Designing a minibinder for an actinomycete thioesterase domain

The starting design is an 85-residue minibinder with three strands and two helices, set against a thioesterase domain-containing protein from Actinomycetes. All structures and outcomes here are computer predictions, not measurements.

Target sequence, possibly a single domain: MTDLTREAASAFVAAAGLELDEVSGTKVVGHIDLSADHHTPWGVVHGGVYTTAVESAASIGASTAVADRGEFAVGVHNGTDFLRARTEGRVDVVAVPIQQGRVQQLWSVVITATDTGKEVARGQVRLQNVPMPGSK

Starting design: DKYKNYVFAAFQFNGRDDDGNRYRALNLMIAKRDDDGRVKEFDSAAFRINDDDFDFFKDGDSSEELDDLLRDVFEEFYDEFKKDR

Folding the sequences together gives this model.
């Protein structure tokens, strides 16, 4: 039984605060302004913020890459490593493809602290290309 | 082409509700781009998947379950996104 109304998960994606600065089928650039709203009870940014940003950036880029043939991409695996704890500040999100096949794509996403240039998190997303609904 | 200058994307979301129970959702995303590729508008919505046997893909293709879910939600999500923009 599928619930077709919007859910708290939609609010979580918005709460991650990813803003997209550049989108193409070969690169996505975005940023997040980290704040206390992103924290665990221990006062550091929750890893789910980074995981959501990784998946969102890769998914949009991969879908952009296949849009002209009537397809979009669905993320099927996300492996994200958390490299440095942070409490606040801007991070830059950059996604680039590793492999863009006919059926699947693999994208690399790196999240970097704007002020220090150091990597905060790094992930890879595997996606499968699927037809747009109603395409022939 | 009604979807010109729009990009759709999706991923499975695995979350927990306020009671700590696990749930699955399809997170569907939409972005509107101008002709030079700048993203003007971006939004997302989650659609809960209550079928534990739901698979996105079977035999290298999108599953019937995924196709049905997308058919049910895609136009509504697009229409809602457009209405507020």
């Amino acid at each position: 039984m599928t619930d077709l109304t919007r859910e708290a998960a939609s609010a979580f994606v918005a709460a991650a605060g990813l803003e997209l600065d550049e989108v193409s089928g070969t690169k996505v650039v975005g940023h997040i302004d980290l704040s206390a709203d992103h924290h665990t009870p221990w006062g550091v940014v929750h890893g789910g913020v980074y995981t959501t940003a990784v998946e969102s950036a890769a998914s949009i880029g991969a879908s952009t890459a296949v849009a002209d043939r009537g397809e979009f991409a669905v993320g099927v695996h996300n492996g994200t490593d958390f490299l440095r704890a942070r409490t606040e500040g801007r991070v830059d999100v950059v996604a680039v493809p590793i492999q863009q096949g006919r059926v699947q794509q693999l994208w690399s996403v790196v999240i970097t602290a704007t002020d220090t240039g150091k990597e905060v998190a790094r992930g890879q997303v595997r996606l499968q290309n699927v037809p747009m609904p109603g395409s022939k | 082409d009604k979807y010109k200058n729009y990009v759709f994307a999706a991923f499975q979301f695995n979350g927990r509700d306020d009671d700590g129970n696990r749930y699955r959702a399809l997170n569907l995303m939409i972005a509107k781009r101008d002709d030079d590729g700048r993203v003007k508008e971006f939004d997302s919505a989650a659609f809960r998947i209550n079928d534990d046997d739901f698979d996105f893909f079977k035999d290298g293709d999108s599953s019937e379950e995924l196709d049905d879910l997308l058919r049910d939600v895609f136009e509504e999500f697009y229409d809602e996104f457009k209405k507020d923009r």

The binder's first strand pairs with a target strand, Ala10 making backbone hydrogen bonds to target Ala73 and Gly75. Its second strand lies against target Ser56 and Ile60, its third follows the target's N-terminal stretch, and its helices reach target Val74, Phe72 and Pro133. Each trial alters the parent, the best design so far. Residues belong to the binder unless marked as the target's.

1. With valine in place of Gln12, would the binder lose grip? No, its predicted grip tightens, and this becomes the parent. Glutamine grazes target Glu55 and Gly75, valine only Glu55. The binder resettles, bringing Phe11 against target Ser56 and Arg33 into a salt bridge with target Asp68. Valine's preference for strands may steady this pairing edge.

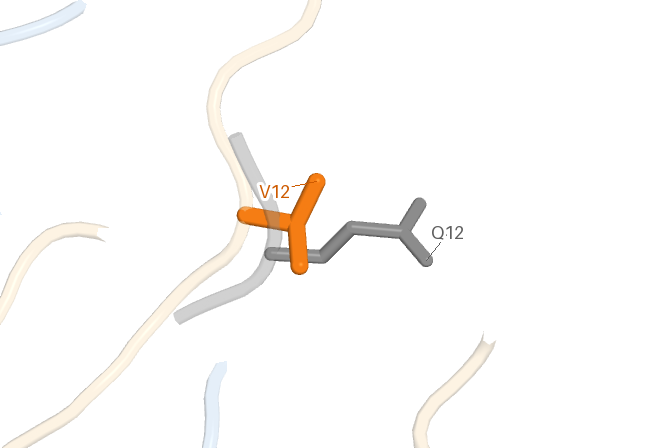
Valine in place of Gln12, with old side chains gray, new ones orange and target residues blue, though none is near enough to draw here. Each close-up shows one of several predicted models, with close polar atoms joined by dashes; some don't hold up in repeat predictions, and the text doesn't count them.

2. Is the design a worse binder with histidine in place of Arg71? Yes, it is predicted to bind worse. Both side chains merely brush target Pro133 from the second helix, and Phe8 gains target Phe72, so the contacts do not explain the decline.

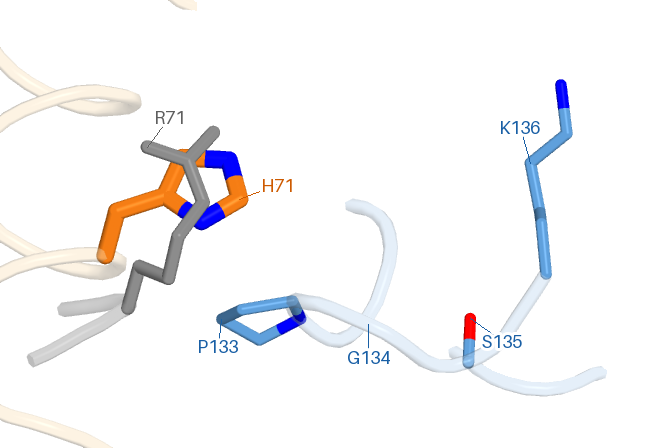
Histidine in place of Arg71, beside target Pro133, Gly134, Ser135 and Lys136.

3. What comes of histidine in place of Arg33, glutamate in place of Ala46 and tyrosine in place of Asp72? A large predicted reduction, with no reliable placement of the binder. In the parent, Arg33 bridges to target Asp68, Ala46 skims the target's N-terminal stretch, and Asp72 has no lasting partner. Losing the bridge or crowding the third strand could be responsible.

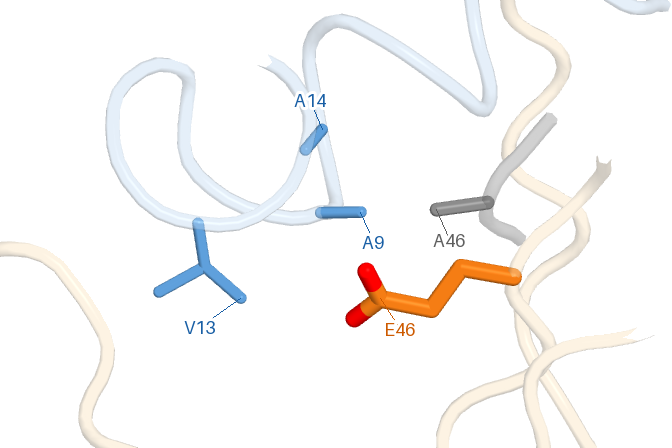
Glutamate in place of Ala46, laid onto the parent's pose, near target Ala9, Val13 and Ala14.

4. Would lysine in place of both Tyr23 and Phe47 cost grip? Yes, the predicted grip loosens. Position 23 lets go of target Val13, while position 47 trades contact with target Thr5 for a salt bridge to target Asp3, and the binder moves. One charge pair apparently cannot repay the loss of two aromatic contacts.

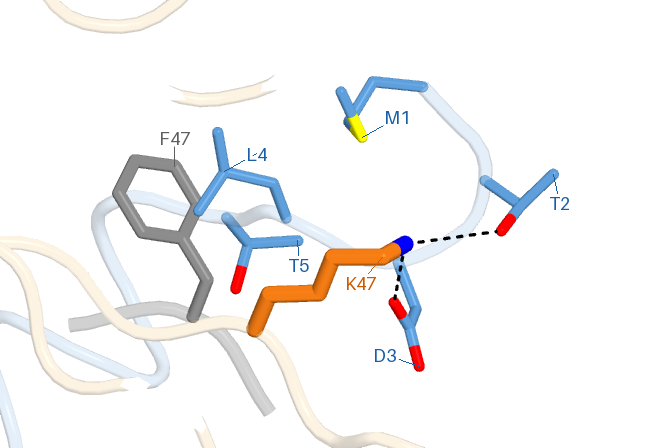
Lysine in place of Phe47, beside target Met1 through Thr5.

5. Is binding worse with leucine in place of both Met29 and Ala31? No, it is predicted to be better, and both changes carry forward. On the second strand, Leu29 keeps target Ser56 and adds Ile60. Leu31 settles against target Ile60 and Val23, where alanine only grazed Ile60. Fuller coverage of this greasy patch seems to outweigh losing Arg33's salt bridge.

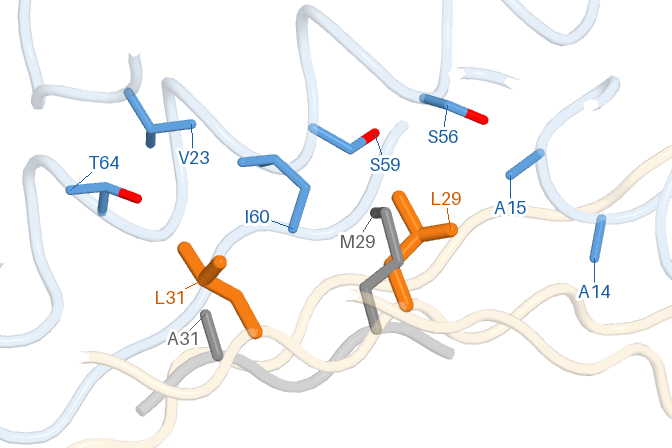
Leucines in place of Met29 and Ala31, near target Val23, Ser56 and Ile60.

6. What follows from lysine in place of Ala46 and tyrosine in place of Phe54? A predicted reduction. Lys46 keeps the backbone bond to target Glu7 and adds a salt bridge to it, but position 54 leaves target Thr2 and only skims target Val76. The binder shifts, and Phe11 loses target Ser56. Again, a new charge pair is not enough.

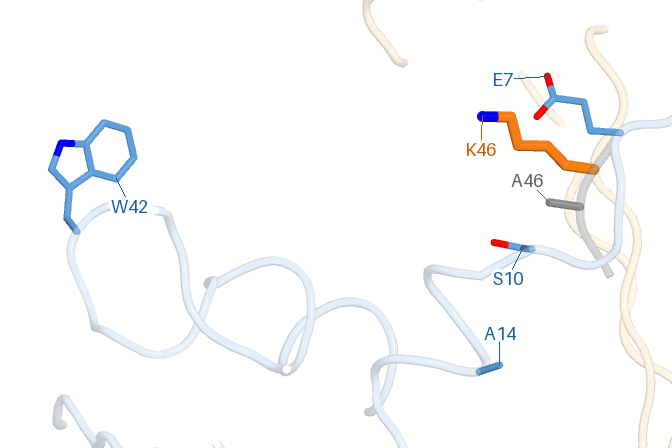
Lysine in place of Ala46, near target Glu7, Ser10, Ala14 and Trp42.

7. Would histidine in place of Arg71 cost this newer parent grip? Yes, its predicted grip loosens. Arginine brushes target Pro133 and Gly134, histidine only Pro133, and Asn27 loses target Ala14. These small differences offer little explanation.

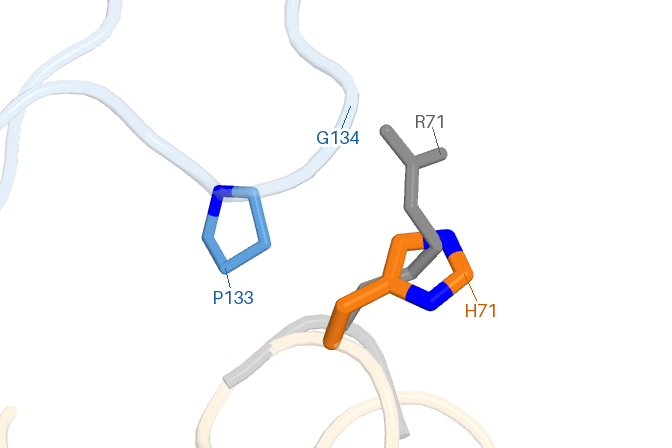
Histidine in place of Arg71, beside target Pro133 and Gly134.

8. Is the binder worse with tyrosine in place of Phe13, isoleucine in place of Leu29 and valine in place of Phe54? Yes, far worse in prediction, with no trustworthy bound arrangement. In the parent, Phe13 meets target Val13, Leu29 target Ser56 and Ile60, and Phe54 target Thr2. Three nonpolar contacts are disturbed together, so none can be singled out.

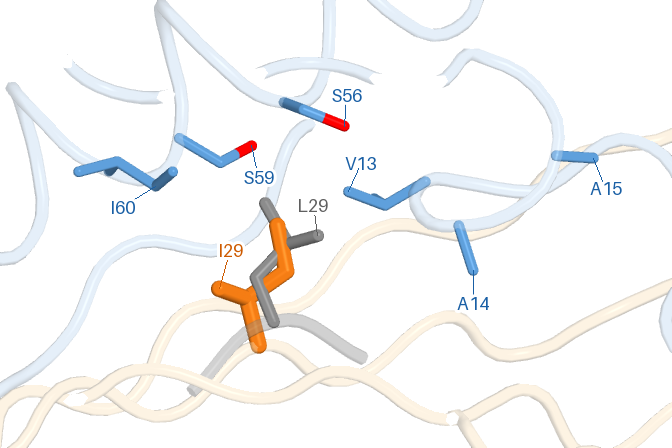
Isoleucine in place of Leu29, near target Ser56, Ser59 and Ile60.

9. What results from serine in place of Asn50, leucine in place of Phe57 and valine in place of Asp67? A large predicted reduction. Ser50 loses asparagine's hydrogen bonds to target Asp3 and Thr5. Phe57 covers target Val74, Val76, Gln128 and Val130, whereas the smaller leucine just grazes Val74 and Gln128. Position 67 brushes target Pro133 either way. The binder moves, plausibly because two anchors weaken together.

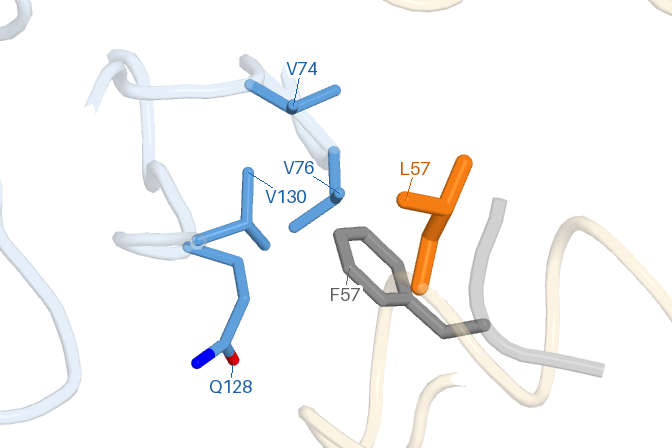
Leucine in place of Phe57, near target Val74, Val76, Gln128 and Val130.

10. Would isoleucine in place of Val73 loosen the grip? No, the predicted grip stays about the same, and the parent stands. The extra carbon turns a glancing touch on target Leu4 into a firm one, but a closer contact need not improve the whole interface.

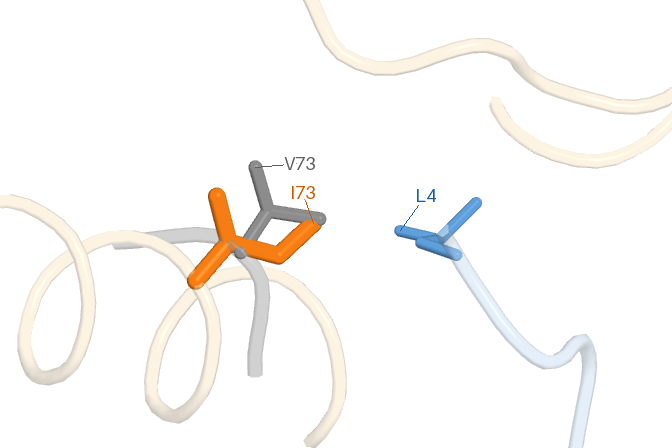
Isoleucine in place of Val73, beside target Leu4.

11. Is binding worse with tryptophan in place of Arg33 and methionine in place of both Asp51 and Asp67? Yes, it is predicted to be far worse, and the binder finds no dependable position. In the parent, Asp51 rests on target Thr2, while Arg33 and Asp67 skim target Thr64 and Pro133 respectively. Nonpolar bulk may suit these charged margins poorly.

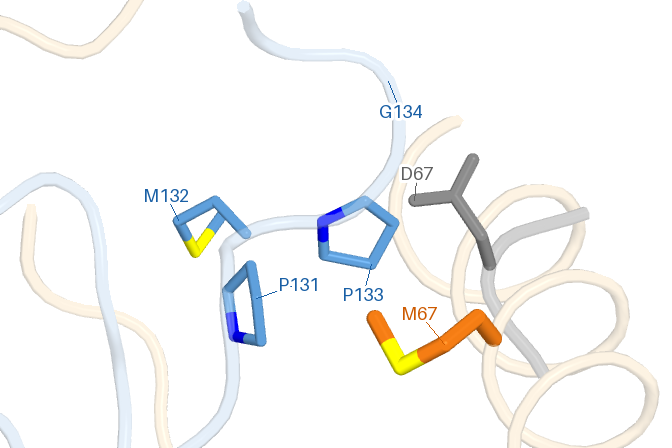
Methionine in place of Asp67, beside target Pro131 through Gly134.

12. What is the outcome of methionine in place of Phe8 and tyrosine in place of Asp67? A predicted reduction. Met8 retains the backbone bond to target Ser63 but loses the ring's contact with target Met132. Tyr67 leans on target Val130 and Pro133, yet contacts with target Ala14 and Ala15 disappear elsewhere. The losses seem to dominate.

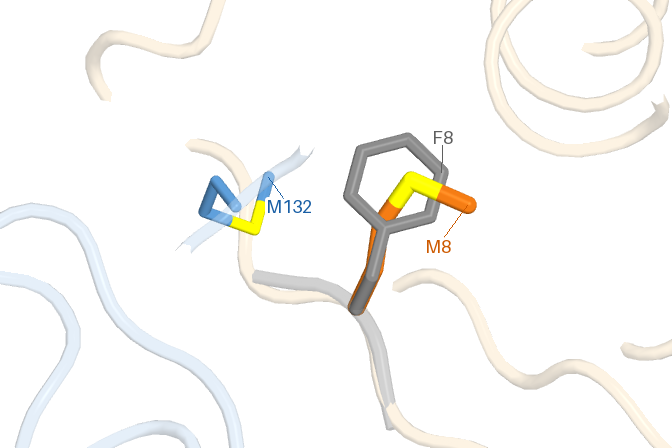
Methionine in place of Phe8, beside target Met132.

13. Would leucine in place of Phe8, valine in place of Ala45 and histidine in place of Phe74 cost grip? Yes, the predicted grip loosens greatly. Leu8 keeps its contacts and adds target Phe72, and Val45 draws closer to target Arg6. But His74 abandons target Phe72, Met132 and Pro133 as the binder shifts. A polar ring in that hydrophobic cluster is the likeliest cause.

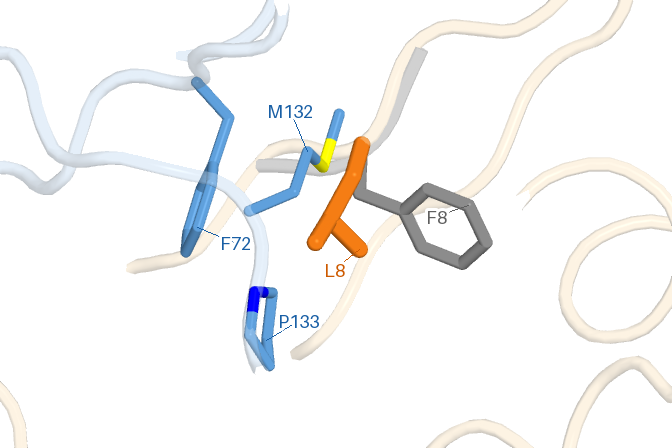
Leucine in place of Phe8, near target Phe72, Met132 and Pro133.

14. Is the binder worse with isoleucine in place of Ser44 and valine in place of Asp53? No, it is predicted to bind better and becomes the parent. Ile44 adds target Val13 to serine's contact with Ala14, and Val53 meets target Thr2, where aspartate had no lasting partner. The binder's first strand also gains contacts with target Phe72, Val74 and Gly75. Either new nonpolar contact could be helping.

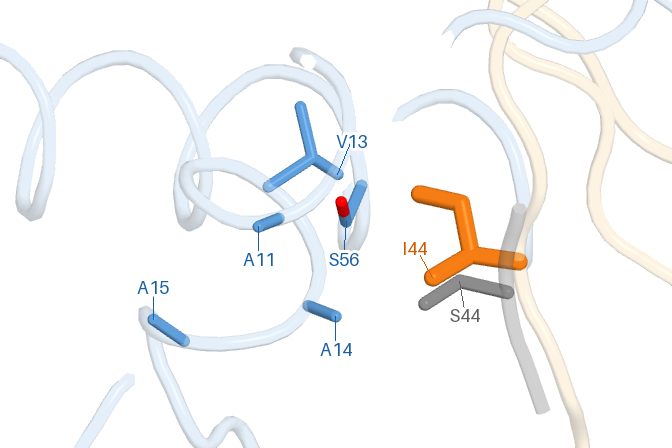
Isoleucine in place of Ser44, near target Val13, Ala14 and Ala15.

15. What comes of isoleucine in place of Phe47 and glycine in place of Asp67? A large predicted reduction. Position 47 keeps target Leu4 but loses Arg6. In this parent, Asp67 rests on target Pro133 and hydrogen-bonds to the backbone of Gly134; glycine does neither and may destabilize its helix. The binder shifts, breaking Val12's backbone bond to target Gly75.

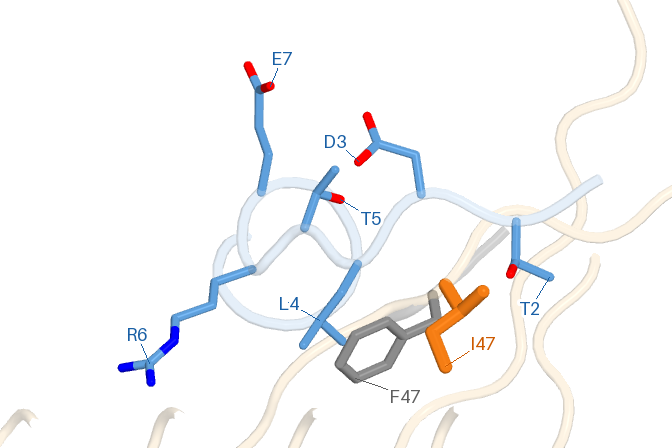
Isoleucine in place of Phe47, beside target Thr2 through Glu7.

16. Would valine in place of Asp67, on its own, cost grip? Yes, the predicted grip loosens greatly. Valine cannot make the hydrogen bond to target Gly134 and only brushes Pro133. This isolates the value of aspartate in this parent, probably as a polar tether to the target's C-terminal loop.

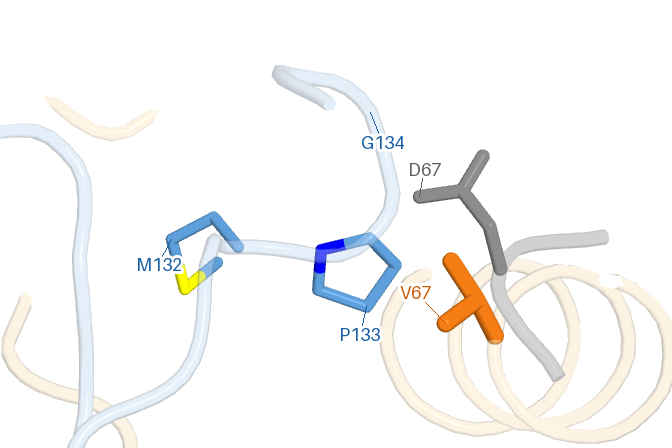
Valine in place of Asp67, beside target Met132, Pro133 and Gly134.

17. Is binding worse with tyrosine in place of Ala45 and valine in place of Leu69? Yes, it is predicted to be far worse. Tyr45 meets target Arg6 just as alanine does, while the shorter Val69 loses target Met1 and Leu4. The binder moves, and Val12 unpairs from target Gly75. Added bulk or lost reach could each be responsible.

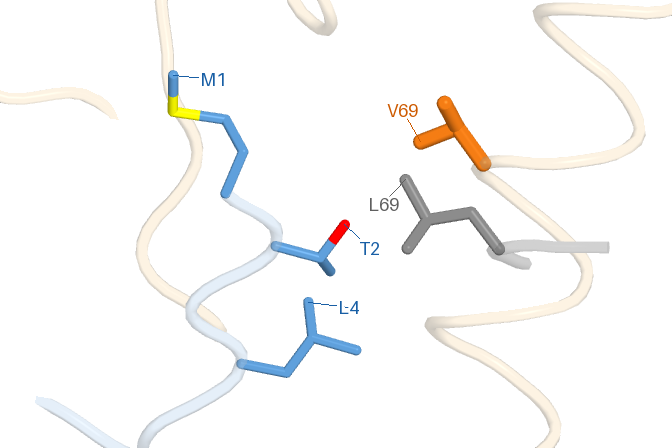
Valine in place of Leu69, near target Met1, Thr2 and Leu4.

18. What results from tryptophan in place of Phe42, histidine in place of Arg71 and alanine in place of Phe77? A predicted improvement, and all three are kept. Trp42 spans target Leu18 and Leu20, where phenylalanine reached only Leu20. Position 71 still brushes target Pro133, position 77 gives up a faint touch on target Arg6, and Leu70 gains target Phe72. Since histidine alone fared worse in earlier parents, the broader ring is a plausible but unisolated source of the gain.

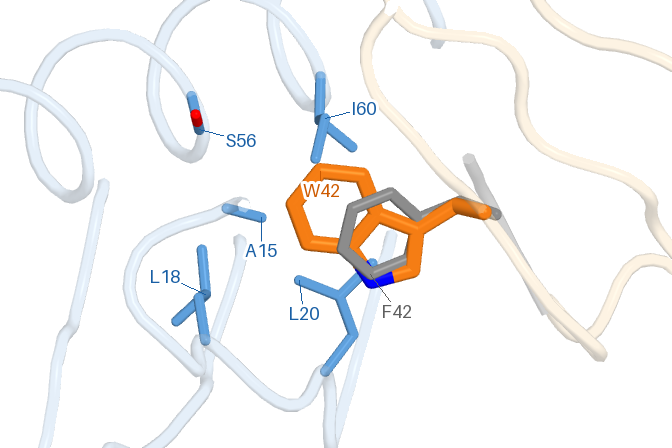
Tryptophan in place of Phe42, near target Leu18, Leu20 and Ile60.

That variant is the best overall, predicted to bind far better than the start through a confidently modelled interface. It carries Val12, Leu29, Leu31, Trp42, Ile44, Val53, His71 and Ala77.

Final design: DKYKNYVFAAFVFNGRDDDGNRYRALNLLILKRDDDGRVKEWDIAAFRINDDVFDFFKDGDSSEELDDLLHDVFEEAYDEFKKDR

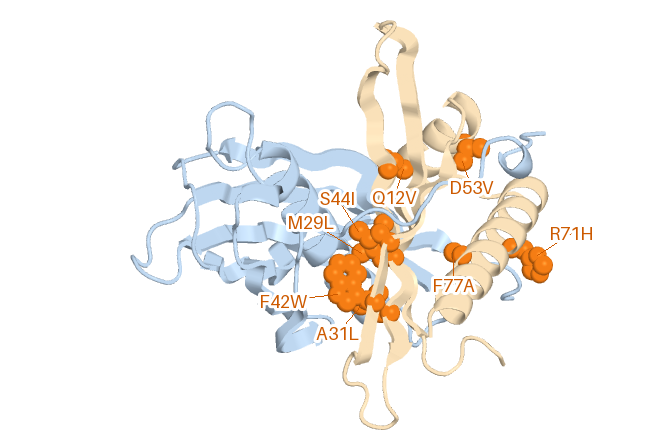
The final complex, with the target pale blue, the binder pale orange and the changed side chains as orange spheres.

What does this target want? The predictions favor a paired strand, with Ala10 and Val12 bonding to the backbone of target Ala73 and Gly75, surrounded by hydrophobic side chains. Leucines at 29 and 31 cover target Ile60, and a broad aromatic at 42 spans target Leu18 and Leu20. Phe57 meets target Val74, Phe8 and Phe74 meet target Met132, and Phe47 and Leu69 hold target Leu4. Position 67 is best left as aspartate, bonded to target Gly134. The predictions discourage shrinking these anchors, making the hydrophobic ones polar, or trading them for salt bridges, though most of that evidence comes from changes made in combination.